The target was an ankyrin repeat domain-containing protein from Bacillaceae, and the binder was an 83-residue minibinder. All structures described here, and every gain, loss or lack of change in binding, were computed rather than measured.

Target sequence: MDYLKLLRAENVSGLDEYLETHDVNEEINEQSLLYWAVYENNFAFTQRLIHHGVNINKKDKLGRTALHIACYFGFYDIAELLLQHHAIADDTCFERASKGWDGHYQSEVIDLLREYVQ

Starting binder sequence: MVKMRTYVVLFKPKGSRSMKVMRIEMPENATDEEVGERALEILEANGIEVDFFSIRPQDETTAAKFTVTADGEPEYVGEKRLV

Structure prediction before any mutation:
Amino acid sequence: MDYLKLLRAENVSGLDEYLETHDVNEEINEQSLLYWAVYENNFAFTQRLIHHGVNINKKDKLGRTALHIACYFGFYDIAELLLQHHAIADDTCFERASKGWDGHYQSEVIDLLREYVQ
Amino acid sequence: MVKMRTYVVLFKPKGSRSMKVMRIEMPENATDEEVGERALEILEANGIEVDFFSIRPQDETTAAKFTVTADGEPEYVGEKRLV
């Protein structure tokens, strides 16, 4: 069973089956399952991984969390979901949202992050 | 004999607070301009208005960037490495 194929097919029931025999915190291509779900803008997979107890604040080799990736791309709904489940809104989150993909200032994500810091 | 390639389209609908992603299939030999035109056609067919968007092959990290002109045409404005 191949997680990236399940993710790209948006096969949530397949994800539940996959997680019966795999660690929710495992890495594929040096990135967490949660990273890949956020990178692909897959809200349902992100939500299901959280349900299975994923380490929301796990950092990759570059020190990036899933929330950092959501902020960079401006994926507001995923950022909100992660924050609701205790992702840490740190200075890097603000930096990524302020100078995100293509230099776009992600004002809605910035406002969202402020709700969880203050 | 025409091989197809999946492109990821990153865009922000007007009125949305979130960037969005969609995937489209194009012939492997399509130019970035052709992919951009098709991407905008699909967005408009679904009633989605955007000021900008990008396209990239799913297996690559460099995106071709487009703005939408006043006449509703996509205009290539450069490349951006996503990561």

The site spanned helices and loops of the target, with the aromatic residues F73, F75, Y76 and W101 flanked by the acidic E40, D77 and E108. In the starting design, binder residues L10, M19, V21, F52, S54 and L82 lay against the aromatic surface, and the backbone of M19 was hydrogen-bonded to that of target G74. Binder K12, K20 and R23 formed salt bridges with target E108, D77 and E40, respectively. Each variant was made from, and compared with, the best design so far, initially the starting design.

## Variant 1: L10E

Due to L10E, the predicted interaction was severely undermined. L10, in the binder's first strand, had rested against target F75 and W101, whereas with glutamate there the complex could not be modelled with confidence. A carboxylate is costly to remove from water, and these rings probably offered it little compensation. Leucine was retained.

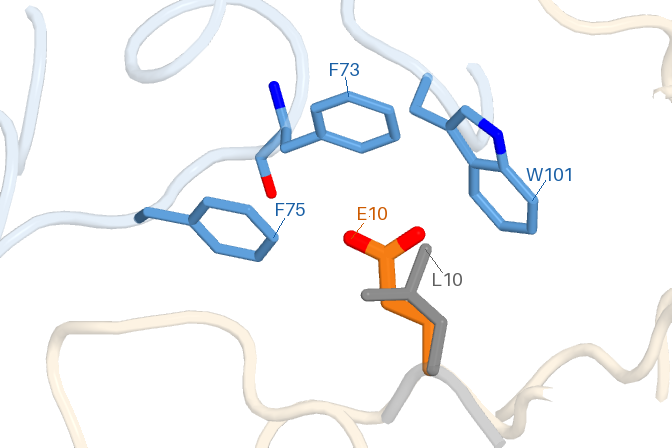
L10E near target F73, F75 and W101, with the old side chain in gray, the new one in orange and target residues in blue. These views use one predicted model apiece and draw its polar contacts as dashes; some don't hold up in repeat predictions, and the text doesn't count them.

## Variant 2: R23N

With R23N, the binder roughly matched the best design so far in predicted binding. R23, in the second strand, had formed a salt bridge with target E40, while the shorter, neutral asparagine made no consistent contact with the target. The ion pair appeared dispensable in this design, perhaps because water competes well for such charges. The substitution was not carried forward.

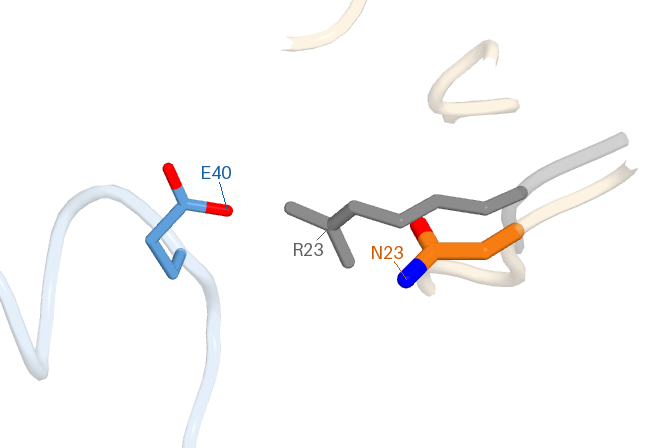
R23N shown with target E40.

## Variant 3: L82F

L82F was predicted to favor complex formation. In the binder's C-terminal loop, leucine had touched target F73 and W101; phenylalanine kept F73 and reached Y39 and Y72 in place of W101. The larger, flat side chain plausibly fitted this cluster of rings better. Elsewhere, the backbone of binder V83 gained a hydrogen bond to target Y35, and binder R17 lost one to target Y76. This variant became the best design so far.

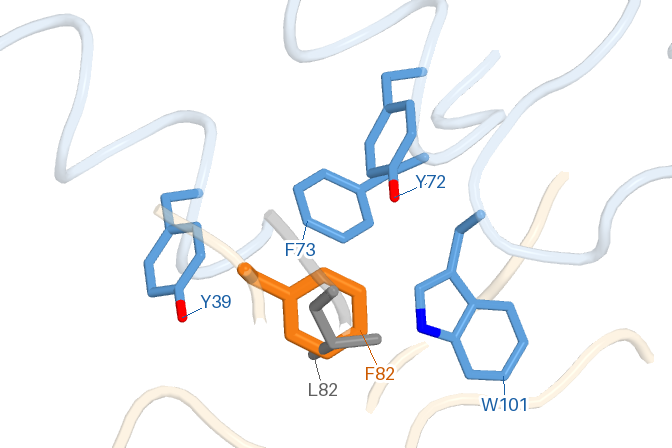
L82F shown with target Y39, Y72, F73 and W101.

## Variant 4: K80Y

Following K80Y, the computed affinity for the target decreased. K80, in the fifth strand, had lain along target W101 and hydrogen-bonded to target Y72 and the backbone of G100 and W101. Tyrosine kept only its packing and hydrogen bonding with W101, although binder K65 gained a salt bridge to target D102 as binder F52 lost contact with that residue. The bulky ring may have been hard to accommodate beside the tryptophan. The substitution was discarded.

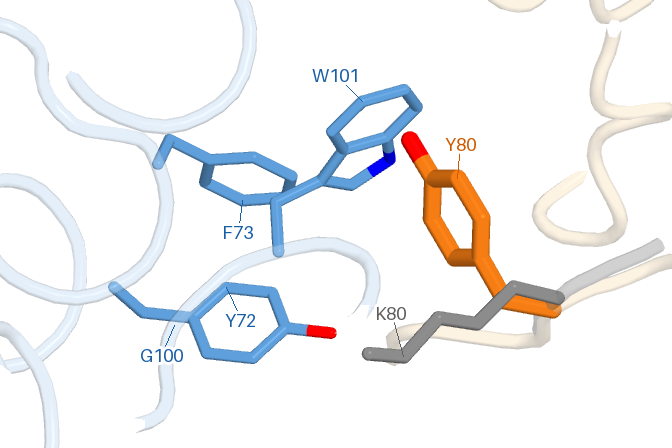
K80Y shown with target Y72, F73, G100 and W101.

## Variant 5: V21I, E37R and T61N

Introducing V21I, E37R and T61N into the binder increased its predicted affinity. Isoleucine at position 21, in the second strand, preserved valine's contacts with target N41 and F75 and extended to E40. Position 37, in the binder's helix, had no lasting target contact with either residue, and loop position 61 only grazed target Y39 before and after. The hydrogen bond from binder V83 to target Y35 disappeared. Fuller packing by isoleucine was a plausible explanation, but no substitution was tested alone. All three were carried forward.

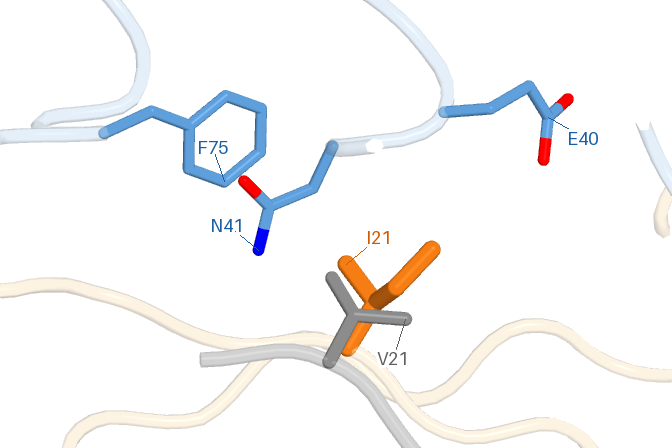
V21I shown with target E40, N41 and F75.

## Variant 6: K80V

Due to K80V, the modelled interaction was reinforced. Valine stayed against target W101 while giving up lysine's hydrogen bond to its backbone. Binder K20 gained a salt bridge with target D77, and hydrogen bonds formed from the binder's I21 backbone to target N41 and from binder Q58 to target E40. Some contacts lapsed, including that of binder F82 with target Y39.

Since valine also lacked lysine's hydrogen bonds, their loss was unlikely to explain the earlier result with tyrosine. A compact side chain suited to a β-strand may simply have let the binder sit better. This variant became the best design so far.

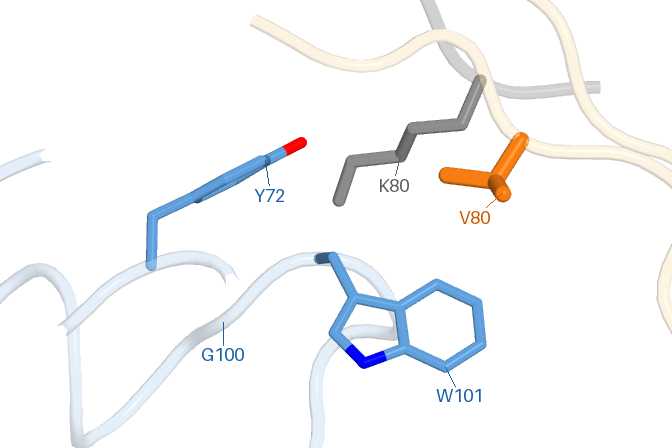
K80V shown with target Y72, G100 and W101.

## Variant 7: K14V, E44Q and F52Y

The set K14V, E44Q and F52Y left the binder about level with the best design so far in predicted binding. Loop position 14 and helix position 44 made no stable target contact before or after. In the third strand, Y52 stayed against target W101 and added packing and a hydrogen bond with H104. Binder R17, K20 and I21, however, lost polar contacts with target Y76, D77 and N41, respectively, so gains and losses may have cancelled. The set was not kept.

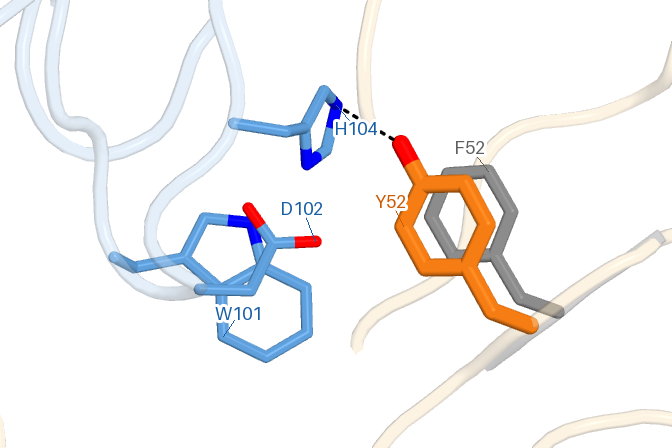
F52Y shown with target W101, D102 and H104.

## Variant 8: R56I

R56I was predicted to strongly disfavor complex formation. R56, in the third strand, had lain against target Y39, which isoleucine no longer engaged. Binder R23 also lost a salt bridge with target E10 and came near the like-charged target R8, while binder F52 and Q58 parted from target W101 and R8, respectively. Arginine's reach, and its ability to lie flat on an aromatic ring, may have helped to position this side of the interface. Arginine was retained.

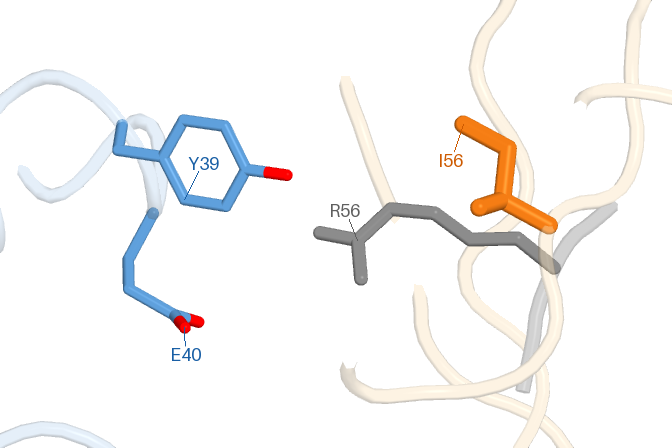
R56I shown with target Y39 and E40.

## Variant 9: S18H, K20E and E60M

Following S18H, K20E and E60M, the expected affinity fell sharply. At loop position 18, histidine still touched target Y76 but lacked serine's hydrogen bond to its backbone. In the second strand, K20E removed the salt bridge with target D77, leaving a glutamate that only brushed target N41. Loop residue 60 lost its marginal contact with target Y39. Reversing a charge near an aspartate was a likely liability, though its share could not be separated from the others. None was carried forward.

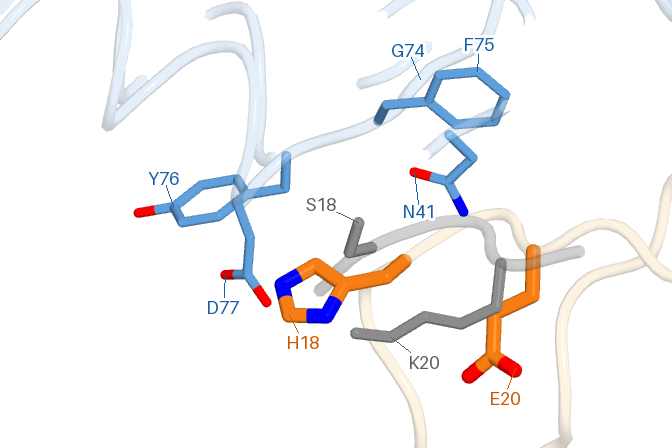
S18H and K20E shown with target N41, G74, F75, Y76 and D77.

## Variant 10: F82E

Introducing F82E greatly decreased the binder's predicted affinity. In the best design so far, F82 nestled among target Y72, F73 and W101. Glutamate still touched F73 and W101, even hydrogen-bonding to the latter, but lost Y72, as did the backbone of binder V83. New hydrogen bonds from binder R56 and R81 did not make up the difference. The loss of the ring, together with a charge placed among aromatic residues, probably accounted for the decline. Phenylalanine was retained.

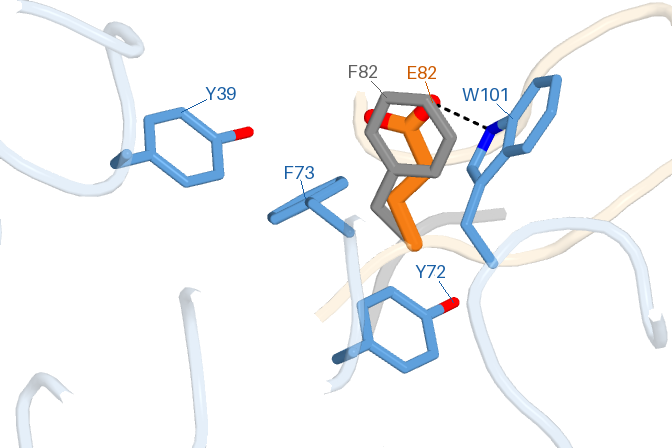
F82E shown with target Y39, Y72, F73 and W101.

## Variant 11: L10M

With L10M, the computed interaction was essentially undisturbed. Methionine reproduced the contacts that leucine now made with target F73, F75 and W101. Binder K65 exchanged packing against target W101 for a salt bridge with D102, and the hydrogen bond from binder I21 to target N41 lapsed. Taken with L10E, this suggested that the position needed a nonpolar side chain but allowed some freedom of shape. The substitution was not adopted.

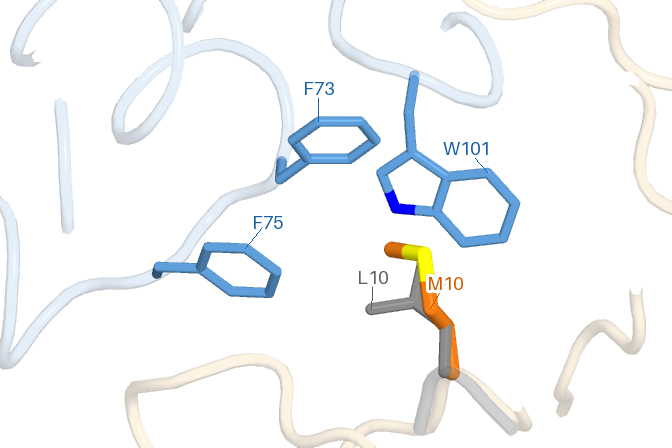
L10M shown with target F73, F75 and W101.

## Variant 12: V80P

With V80P, the binder fell far short of the best design so far in predicted binding. Proline kept valine's contact with target W101 and added D102, so local packing did not explain the outcome. Farther away, binder I21, R23 and Q58 lost polar contacts with target N41, E10 and E40, respectively. Proline lacks an amide hydrogen and restricts the backbone, and it may have distorted the fifth strand. Valine was retained.

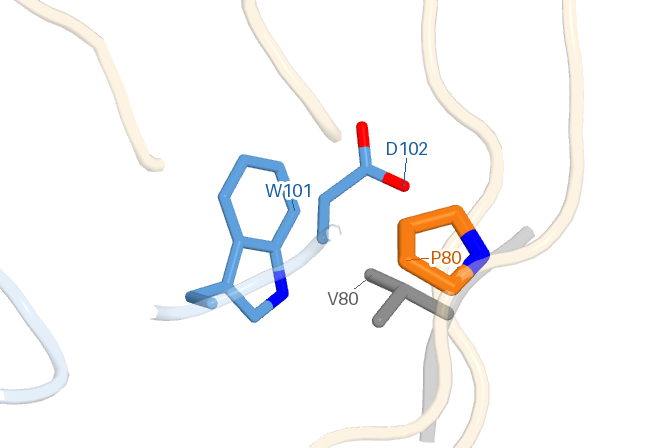
V80P shown with target W101 and D102.

## Variant 13: F82L

F82L, a return to the starting residue, was predicted to markedly disfavor complex formation. Leucine touched only target F73, relinquishing Y72 and W101, and the same distant polar contacts were lost as with V80P. Because leucine is uncharged, the result implied that hydrophobicity alone was insufficient here and that the size and shape of the ring mattered. The reversion was discarded.

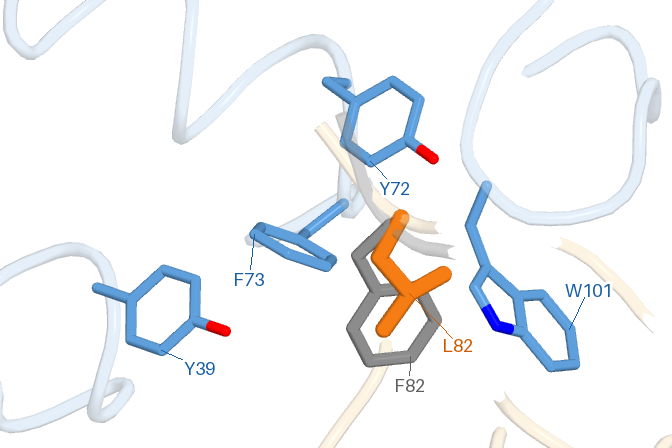
F82L shown with target Y39, Y72, F73 and W101.

## Variant 14: V83M

Following V83M, the modelled affinity decreased. The binder's terminal valine had leaned against target Y72, with its backbone hydrogen-bonded to target Y72 and R96. Methionine gave up these contacts for a backbone hydrogen bond to target R64. The longer, more flexible side chain may have displaced the end of the chain. Valine was retained.

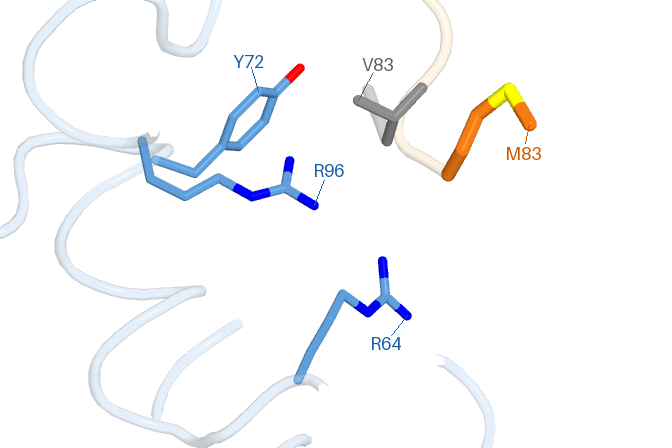
V83M shown with target R64, Y72 and R96.

## Variant 15: S16D, F52Y and S54M

Introducing S16D, F52Y and S54M lowered the predicted affinity. Loop position 16 remained at the fringe of target E108, though now with a like charge. In the third strand, Y52 and M54 both kept contact with target W101, and Y52 also reached H104. Binder R56 and K65 gained salt bridges with target E40 and D102, but binder L10 lost its packing against target F75 and W101. Added bulk near the tryptophan may have pushed L10 away, although no single substitution could be held responsible. The set was not kept.

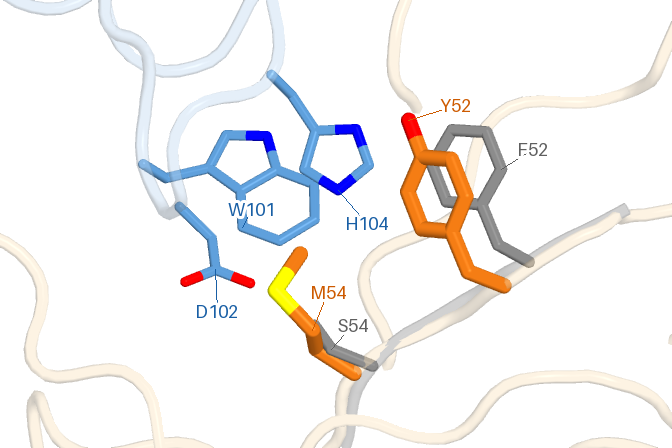
F52Y and S54M shown with target W101, D102 and H104.

## Variant 16: I21W

Due to I21W, the predicted interaction was greatly undermined. Tryptophan remained against target E40 and N41 but lost isoleucine's contact with F75 and the backbone hydrogen bond to N41. That bond had also lapsed in neutral variants, so it was unlikely to be the whole explanation. Binder Q58 lost its hydrogen bond to target E40, and binder V83 separated from target Y72, suggesting that the indole was too large and shifted the binder. Isoleucine was retained.

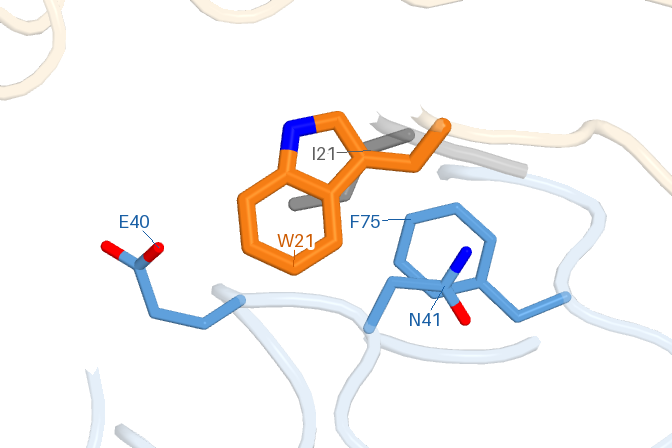
I21W shown with target E40, N41 and F75.

## Final design and preferences of the target

The best design overall was variant 6, carrying V21I, E37R, T61N, K80V and L82F. Its predicted binding was far better than that of the starting design, and its interface was modelled with confidence.

Final binder sequence: MVKMRTYVVLFKPKGSRSMKIMRIEMPENATDEEVGRRALEILEANGIEVDFFSIRPQDENTAAKFTVTADGEPEYVGEVRFV

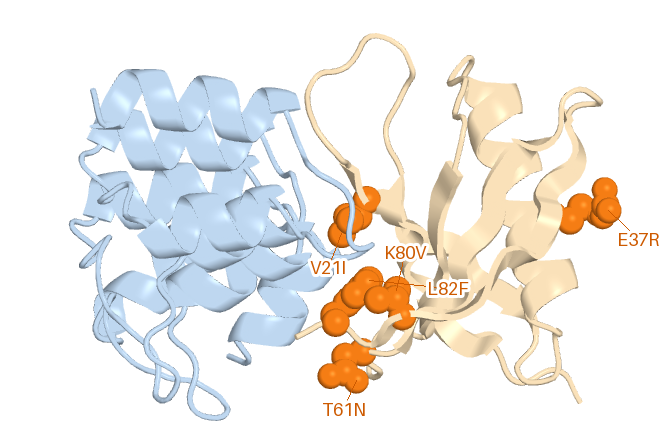
The whole final complex, with the target in pale blue, the binder in pale orange and the side chains that differ from the start as orange spheres.

The predictions favored close nonpolar packing against the target's aromatic residues. This meant leucine or methionine at binder position 10, against target F73, F75 and W101; phenylalanine at 82, among target Y72, F73 and W101; and a modest aliphatic residue such as isoleucine at 21, beside target F75. Valine was preferred at 80, against target W101, and at 83, against target Y72, as was arginine at 56, against target Y39. Binder M19 contacted the same aromatic surface and bonded to the backbone of target G74, but was never varied.

Among the polar contacts, the predictions supported keeping binder S18 and K20 near target Y76 and D77, although these were changed only as part of one set. The salt bridge from binder R23 to target E40 appeared dispensable in the starting design. The predictions disfavored acidic residues at binder positions 10 and 82, tryptophan at 21, isoleucine at 56, tyrosine or proline at 80 and methionine at 83, and new hydrogen bonds or salt bridges generally did not compensate for lost packing against the target's rings.